User: The target is a chitinase from Vibrionaceae, and the binder is a nanobody.
Target sequence: MDNMFAMTYDFLGGWGAQTGHLTNLHATKRSWWGQGADVFIEQMIDLGVPAEKLVLGAAYYGRGWEGTKDFDGKLPTGSLVSDKGASFGTDIEEPGYFMYWDLKRNYTSEQGYQYGYDEASEAPFLWHPKKQIYITFEDKRSVKAKTEWAKEKGLAGVFTWELSGDVDGEMTEVIHQTINN
Starting nanobody sequence: QVQLVESGGGVVQPGRSLRLSCAASGSISSFFYIGWYRQAPGKQRELVASILIGVGRINYADSVKGRFTISRDNSKNTMYLQMNSLKPEDTAVYYCYAERGGDVIYINDGEYSYWGQGTQVTVSS

In silico complex, binder last:
Amino acid sequence: MDNMFAMTYDFLGGWGAQTGHLTNLHATKRSWWGQGADVFIEQMIDLGVPAEKLVLGAAYYGRGWEGTKDFDGKLPTGSLVSDKGASFGTDIEEPGYFMYWDLKRNYTSEQGYQYGYDEASEAPFLWHPKKQIYITFEDKRSVKAKTEWAKEKGLAGVFTWELSGDVDGEMTEVIHQTINN
Amino acid sequence: QVQLVESGGGVVQPGRSLRLSCAASGSISSFFYIGWYRQAPGKQRELVASILIGVGRINYADSVKGRFTISRDNSKNTMYLQMNSLKPEDTAVYYCYAERGGDVIYINDGEYSYWGQGTQVTVSS
């Protein structure tokens, strides 16, 4: 049996009316329809796919929303209602899609973006209360958690969609370091 | 099918230098990630230095920064670890590591990842 690549990303994006996690490792009560990489992998194993044939997906990108509602200006502890998916992004022809390198370089605290991390889900996000922008993505912390989980579960490996999102190599390096320790 | 063979280990006094070599039976330009790891007695294996070839990212463990240099020579299918200002704490078995692929990083798969046999480095006064 050839390896099976579990596309454990795109759980949610700007097509939804509320913000949520694109590629969270752990499903929680706050997950969109109970989605998470762990649940997806467990379901494939339950269907008879050997764990050692499964390759866990990591997202080298994010997805975002505009017009997100904010009641107190603090980092969200739950989903936000939004007007629409973001009409901008890394590529003008793919609105609401943000390559990781673009997020790292251009969506900073100096630009007014607040970084948040949902520890139970192992999922990062960016929030701009004044611009009403919310972006769900993947970062070094979340890929480390995914990779540790993949090792613990006896999976075949981790794959990315896609390498050009990580122009500095820092995400890929974290995966290698985590696998080989 | 790929074999990695380390050489250049030995016993040296503190403050001296060694250069480790790792010869590959296949082209090292086909690898995406290469590096050196070490394991001291009673300790876990740890990263010493690595190169992520595609983007050219080089990483060093904090304990060796400024003293060790990783490099490669594609024409000789060889990677190197230049170890300067050696300390007793550097005593370990040193392993070279290489992995082919790119957007897929496999866990313990002998078709994609390769370890050398190890070479002993002993720094003693």
The structures here are computed, and so are the binding effects, which are plausible but remain unmeasured predictions.
Up, down or flat: how does the G54A/V104L/I107F variant affect predicted binding? Counting sequentially along the nanobody, Gly54 in CDR2 makes no lasting contact. In CDR3, Val104 nestles against target Phe5 and Phe159, while Ile107 lies against Ala150, Lys151, Ala156, Gly157 and Ile179 and pairs backbone to backbone with Ala156.

Expert: Down, and by a large margin in the predictions. The model finds no reliable pose for the variant, so there are no new contacts to read. Two of the mutations enlarge buried hydrophobic side chains, which may crowd the site, but the trial can't say which mutation does the harm. The starting design remains the incumbent.

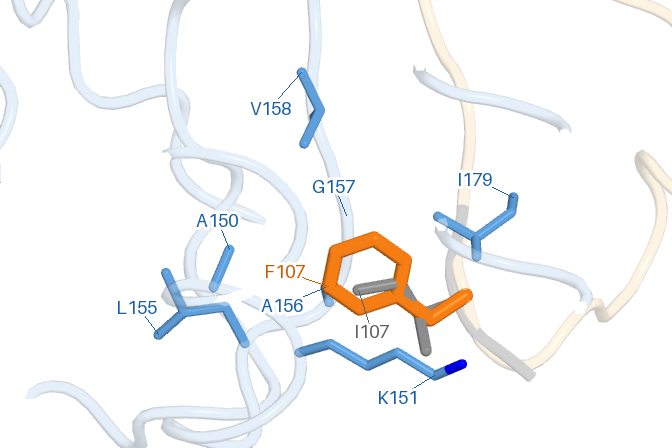
Close-up of I107F, old side chain in gray and new one in orange, with target residues including Ala150, Lys151, Ala156, Gly157 and Ile179 in blue. Each close-up shows one of several predicted models, with close polar atoms joined by dashes; only those that persist from model to model count as bonds in the text.

User: Suppose the incumbent acquires Y33R/S50R/Y106V. Which way would predicted binding move? Tyr33 in CDR1 sits against target His176, Ser50 in CDR2 just reaches Glu173, and Tyr106 in CDR3 lightly touches Asn3, Phe5, Ala156, Gly157 and Ile179.

Expert: Downward, and far. Again no dependable pose emerges. Arginine could in principle attract the acidic Glu173, yet any such gain doesn't rescue the variant. Two aromatic rings are lost at once, a likely cost, though the mutations can't be separated here. The incumbent stands.

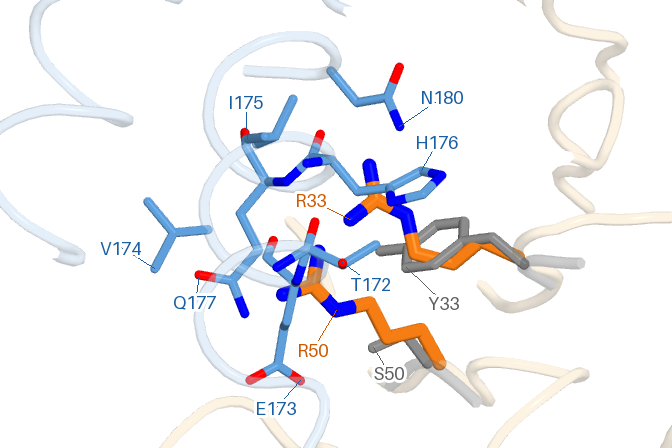
Close-up of Y33R and S50R, laid onto the earlier design's pose, near target Glu173 and His176.

User: I'm deciding whether to order the N59Q/I105H/Y106V variant. Is it predicted to bind better or worse than the incumbent? Asn59 in CDR2 rests on target Glu173. Ile105 in CDR3 lies against Ile175, His176 and Ile179, and its backbone hydrogen-bonds with that of Val158. Tyr106 has the light contacts already described.

Expert: Much worse, by prediction. The variant's placement is too uncertain to show what the new side chains touch. Histidine is more polar than isoleucine and probably suits the greasy Ile175 and Ile179 less well, but the other two mutations may share the blame. Nothing is carried forward.

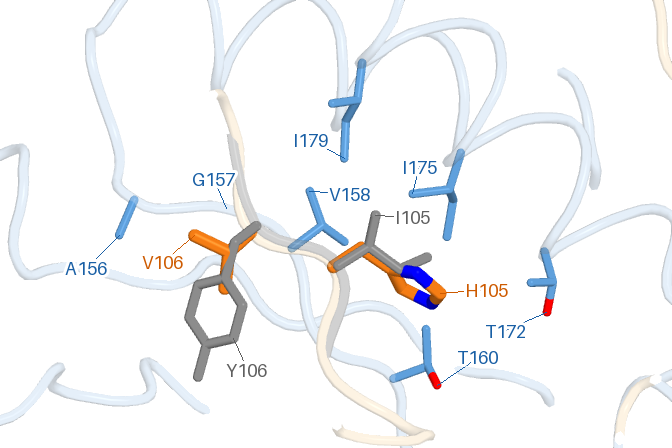
Close-up of I105H and Y106V, with target residues including Val158, Ile175 and Ile179.

User: Claim: the D103G variant and the incumbent bind about equally. True or false? Asp103 in CDR3 sits against target Leu163, and its backbone hydrogen-bonds with that of Thr160.

Expert: False; the variant is predicted to bind worse. No trustworthy pose shows what becomes of those contacts. Glycine is the most flexible residue, so it may loosen a stretch of loop that needs to hold its shape. The incumbent is unchanged.

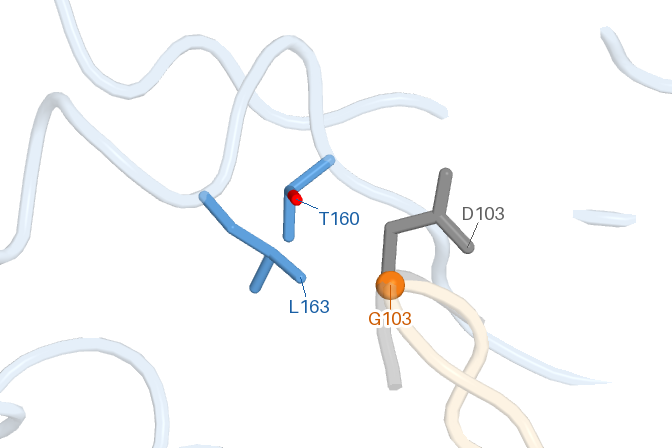
Close-up of D103G, with target Thr160 and Leu163.

User: Up, down or flat for Y106A on its own? The incumbent's Tyr106 has only that light contact with target Asn3, Phe5, Ala156, Gly157 and Ile179.

Expert: Down, plainly, in the predictions. The model can't place the variant with confidence. Alanine removes the whole aromatic ring, so the likely loss is surface that helped cover this patch, light as the contact looked. Tyr106 stays.

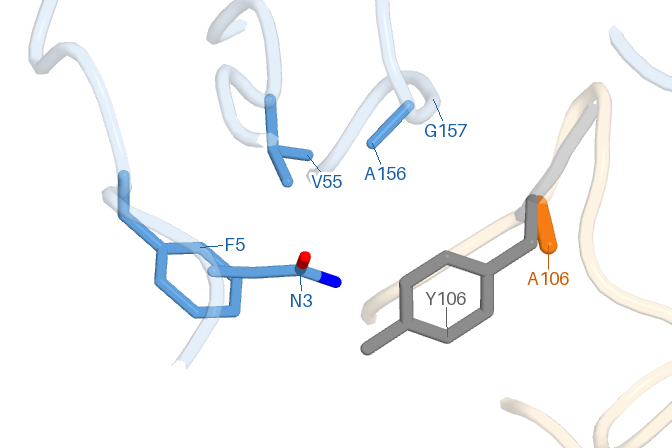
Close-up of Y106A, with target Asn3, Phe5, Val55, Ala156 and Gly157.

User: If the incumbent acquires V104F alone, which direction would binding move? Val104 sits against target Phe5 and Phe159, so a third aromatic ring would join two others.

Expert: Downward, most likely, and by a lot. The predicted pose is lost, leaving no view of the new ring. Phenylalanine is much bulkier than valine, and the space beside the two target rings is probably too small for it. Val104 is kept.

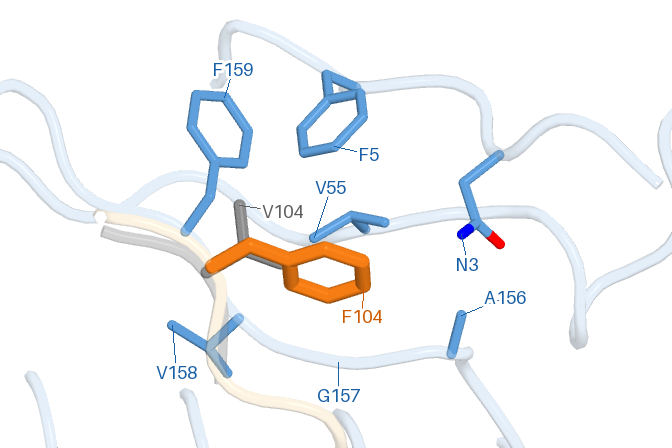
Close-up of V104F, with target residues including Phe5 and Phe159.

User: I might order the I105L variant. Better or worse than the incumbent? Ile105 lies against target Ile175, His176 and Ile179, and leucine is just as hydrophobic and about the same size.

Expert: Far worse, according to the predictions, and with no settled pose to inspect. Since greasiness and size barely change, the likely issue is shape: leucine branches at a different point along its side chain. The incumbent keeps Ile105.

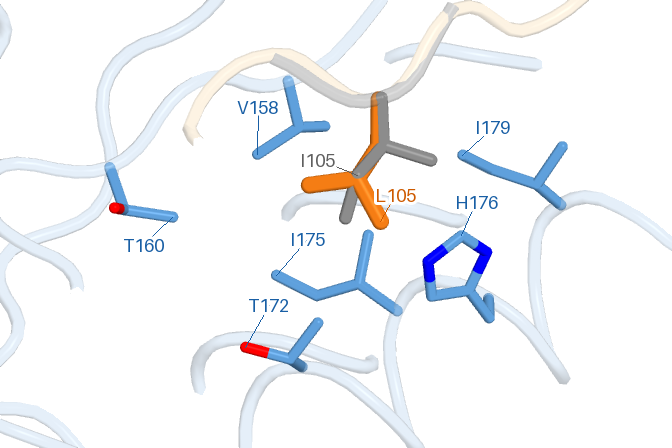
Close-up of I105L, with target residues including Ile175, His176 and Ile179.

User: Claim: I105S leaves binding about equal. True or false? It swaps the same isoleucine, with the same target neighbors, for a small polar residue.

Expert: False; the variant is predicted to bind much worse. Its pose is unreliable too. Serine is smaller and polar, so it probably leaves the hydrophobic surface of Ile175 and Ile179 poorly covered. Ile105 remains.

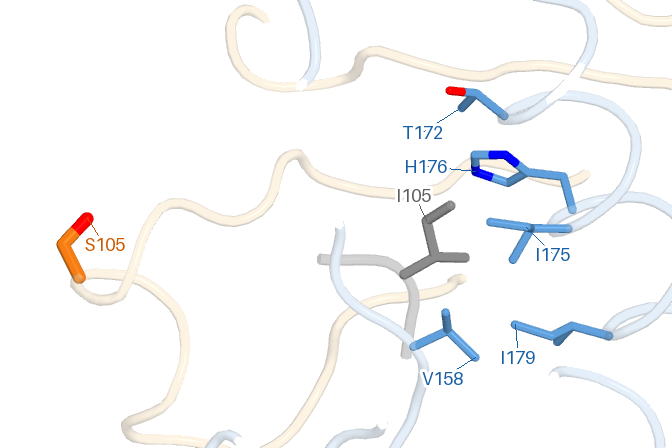
Close-up of I105S, laid onto the earlier design's pose, with target residues including Ile175, His176 and Ile179.

User: Up, down or flat: N59R? Asn59 rests on target Glu173, so this sets a positive charge beside a negative one.

Expert: Down, by prediction, though the drop is smaller than for I105S. With no firm pose, the contacts can't explain it. Opposite charges should attract, so the much longer side chain may simply fit poorly here. Asn59 stays in the incumbent.

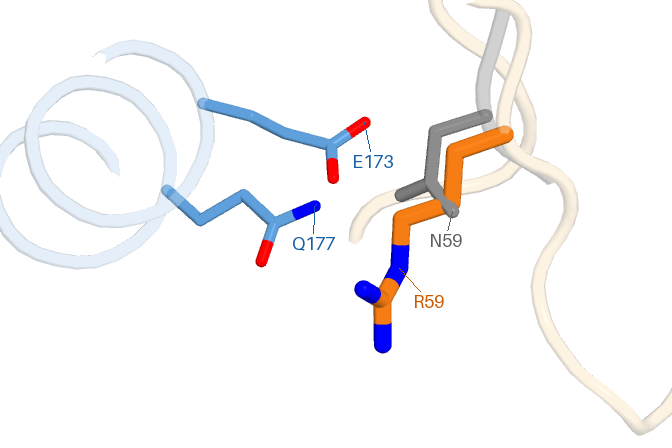
Close-up of N59R, with target Glu173 and Gln177.

User: Suppose the incumbent takes on Y33P. Which way does binding go? Tyr33 sits against target His176.

Expert: Downward, and steeply, in the model. The variant gets no believable placement. Proline has no aromatic ring to set against His176, and it also stiffens the backbone of CDR1; either could contribute. The incumbent holds.

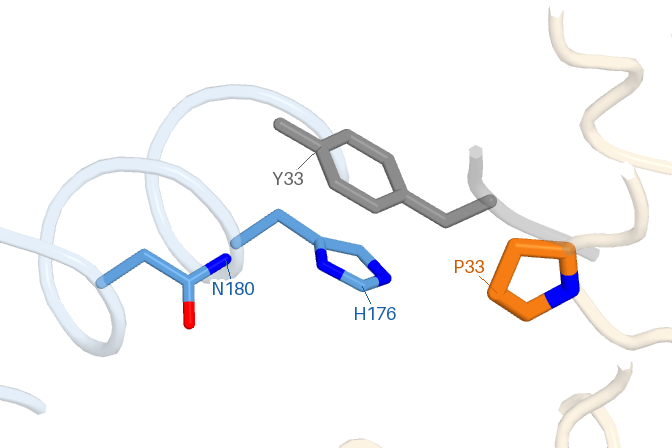
Close-up of Y33P, with target His176 and Asn180.

User: Should I expect the S50H variant to bind better or worse? Ser50 just reaches target Glu173, and histidine could offer that acid a larger polar partner.

Expert: Worse, by a wide margin, as predicted. No clear pose is available. Histidine is far bulkier than serine, and there is probably little room for it beside Glu173. Ser50 is retained.

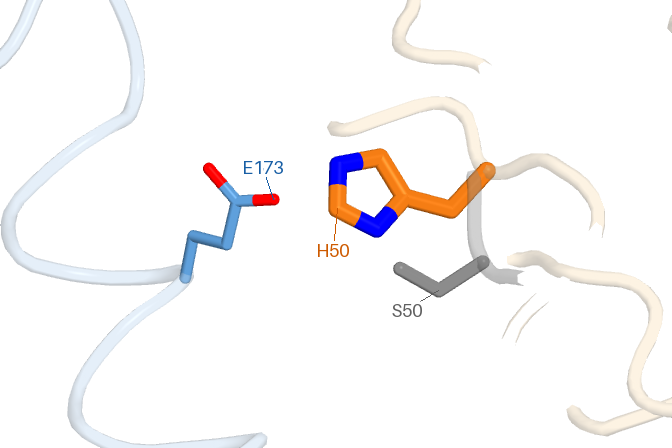
Close-up of S50H, with target Glu173.

User: Claim: the D109N variant and the incumbent bind about equally. True or false? Asp109, in CDR3, has no lasting contact with the target.

Expert: False; the variant is predicted to bind better. Asn109 doesn't touch the target either. The mutation removes a negative charge at nearly constant size, and elsewhere Leu52 of the binder now also rests on target Glu173, but these contacts don't really explain the gain. D109N is carried forward in a new incumbent.

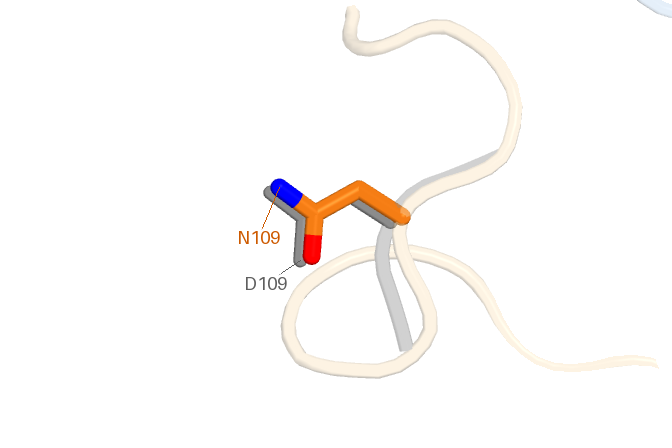
Close-up of D109N, with no target residue near enough to be drawn.

User: Up, down or flat for S50N on this new incumbent? Here Ser50 hydrogen-bonds to target Glu173, and asparagine is also able to hydrogen-bond.

Expert: Down, and far, by prediction. The pose becomes unreliable, so whether that bond survives is unknown. Asparagine keeps the polarity but adds bulk, which again points to a tight space. The incumbent still has Ser50 and Asn109.

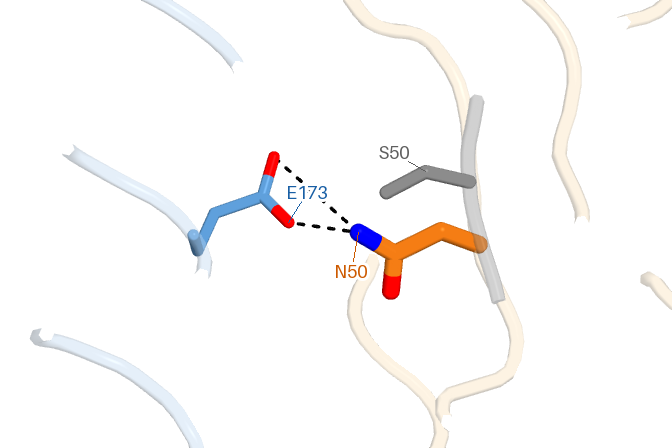
Close-up of S50N, with target Glu173.

User: If the incumbent acquires G102R, which direction would binding move? Gly102 in CDR3 only brushes target Leu163.

Expert: Upward, most likely. In the predicted complex Arg102 lies against Leu163, probably through the hydrophobic part of its long side chain, giving contact that glycine can't. A hydrogen bond between the binder's Glu99 and target His176 disappears, yet the balance is favorable. G102R joins D109N in the incumbent.

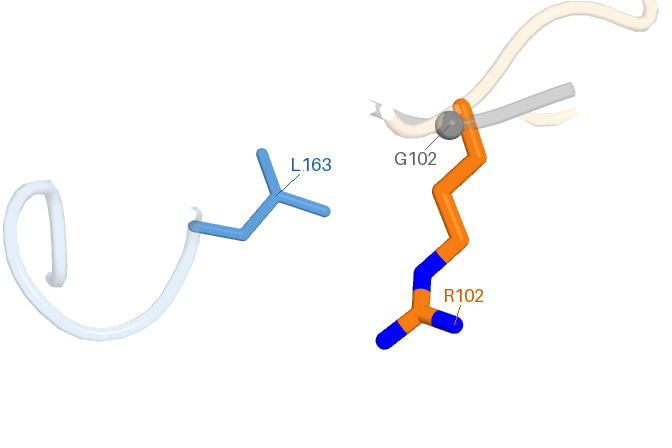
Close-up of G102R, with target Leu163.

User: I'm considering V104F again, now on the incumbent with Arg102 and Asn109. Better or worse? Val104 still sits against target Phe5 and Phe159.

Expert: Much worse, the predictions say, just as on the starting design. The pose is again lost. The two improvements evidently don't make room for the larger ring, if space is indeed the problem. Val104 stays.

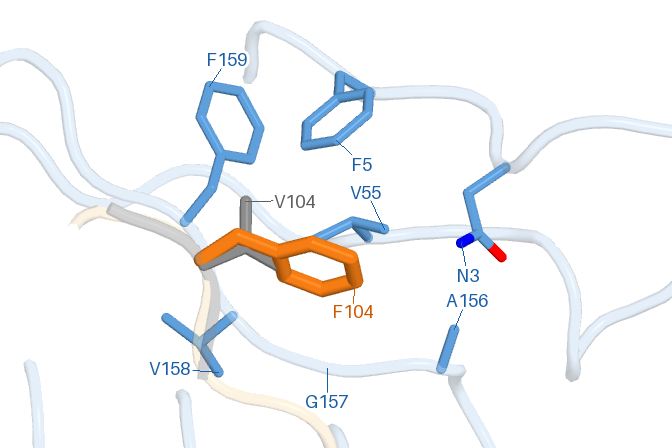
Close-up of V104F on the later incumbent, with target residues including Phe5 and Phe159.

User: Claim: R57K/E99Y/Y106F leaves binding about equal. True or false? Arg57 in CDR2 sits against target Gly169 and Glu170, and its side chain hydrogen-bonds to the backbone of Asp168. Glu99 in CDR3 rests on His176, and Tyr106 lightly touches Asn3, Ala156, Gly157 and Ile179.

Expert: False; the variant is predicted to bind better. Lys57 forms a salt bridge with Asp168, Tyr99 still rests on His176, and Phe106 settles more firmly against Asn3 and Ala156. Asp103 loses its contact with Leu163. The new charge pairing and the less polar ring at 106 are plausible contributors, but the mutations aren't separated. All three enter the incumbent.

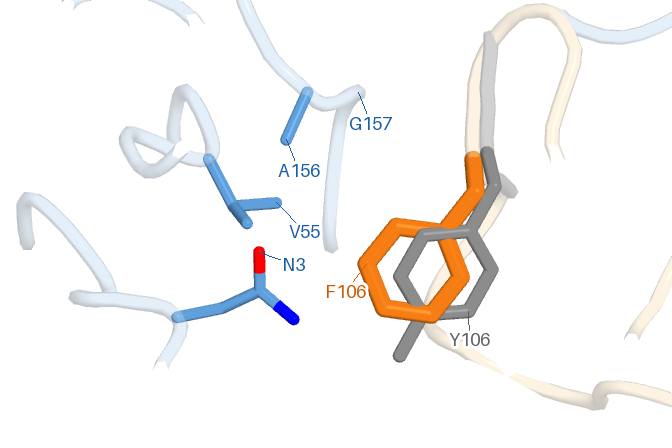
Close-up of Y106F, with target Asn3, Val55, Ala156 and Gly157.

User: Up, down or flat: S50Q on this incumbent? Ser50 hydrogen-bonds to target Glu173.

Expert: Down, by a large predicted margin, and without a credible pose. Glutamine is polar but much longer than serine, so crowding is again the likeliest reading. The mutation is dropped.

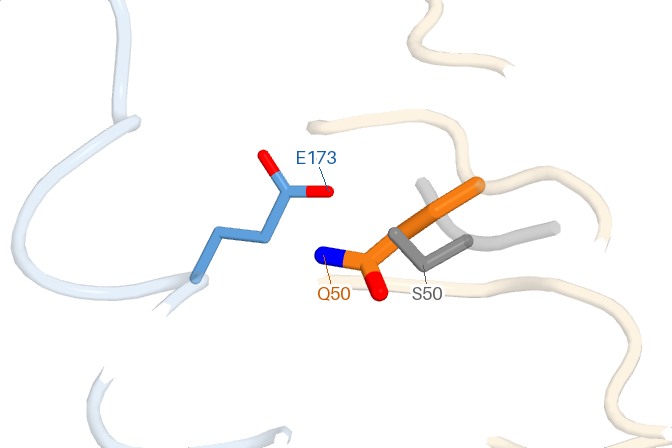
Close-up of S50Q, with target Glu173.

User: Which design is best overall, then?

Expert: The incumbent that S50Q fails to displace. It carries R57K, E99Y, G102R, Y106F and D109N, and is predicted to bind far better than the starting design, with a confidently modelled interface.
Final nanobody sequence: QVQLVESGGGVVQPGRSLRLSCAASGSISSFFYIGWYRQAPGKQRELVASILIGVGKINYADSVKGRFTISRDNSKNTMYLQMNSLKPEDTAVYYCYAYRGRDVIFINNGEYSYWGQGTQVTVSS

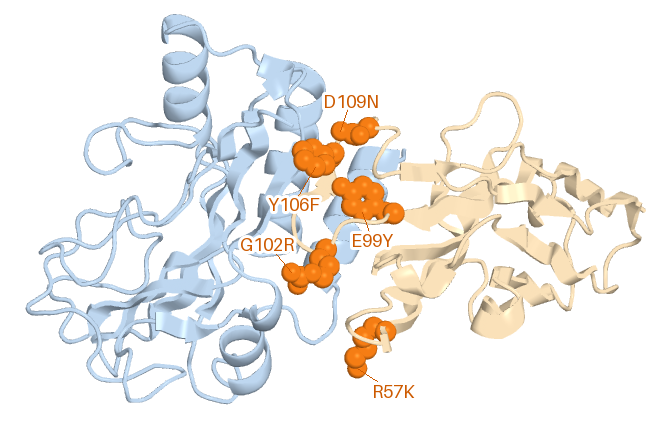
The whole final complex, target in pale blue and nanobody in pale orange, with the side chains that differ from the start as orange spheres.

User: What does this target want from a binder?

Expert: The predictions favor a CDR3 that lies along the target's Ala156 to Thr160 strand region, with backbone hydrogen bonds from Asp103, Ile105 and Ile107. Position 105 wants isoleucine itself: leucine and serine each fail alone. Position 104 wants a compact hydrophobic residue between Phe5 and Phe159, and phenylalanine fails there twice. Position 106 favors an aromatic ring; alanine is worse, while the case for phenylalanine over tyrosine rests on a combined trial. Glycine is best avoided at 103. I107F is tried only in company, so its own effect stays open.

Around the helix bearing Glu173 and His176, small Ser50 is the safe choice, since arginine, histidine, asparagine and glutamine all accompany large predicted losses, three of them as single mutations. Tyr33 should stay aromatic, and Asn59 shouldn't become arginine, despite the nearby acid. Tyr37 and Tyr97 add contact with Asn180 at the helix's end.

At the edges, a basic residue at 57 suits Asp168, and a long side chain at 102 can cover Leu163. Tyr99 sits well against His176, though its separate value is untested. Asn109 is favored for reasons the contacts don't reveal. Broadly, the predictions favor filling the exposed edges and leaving the tight central positions alone.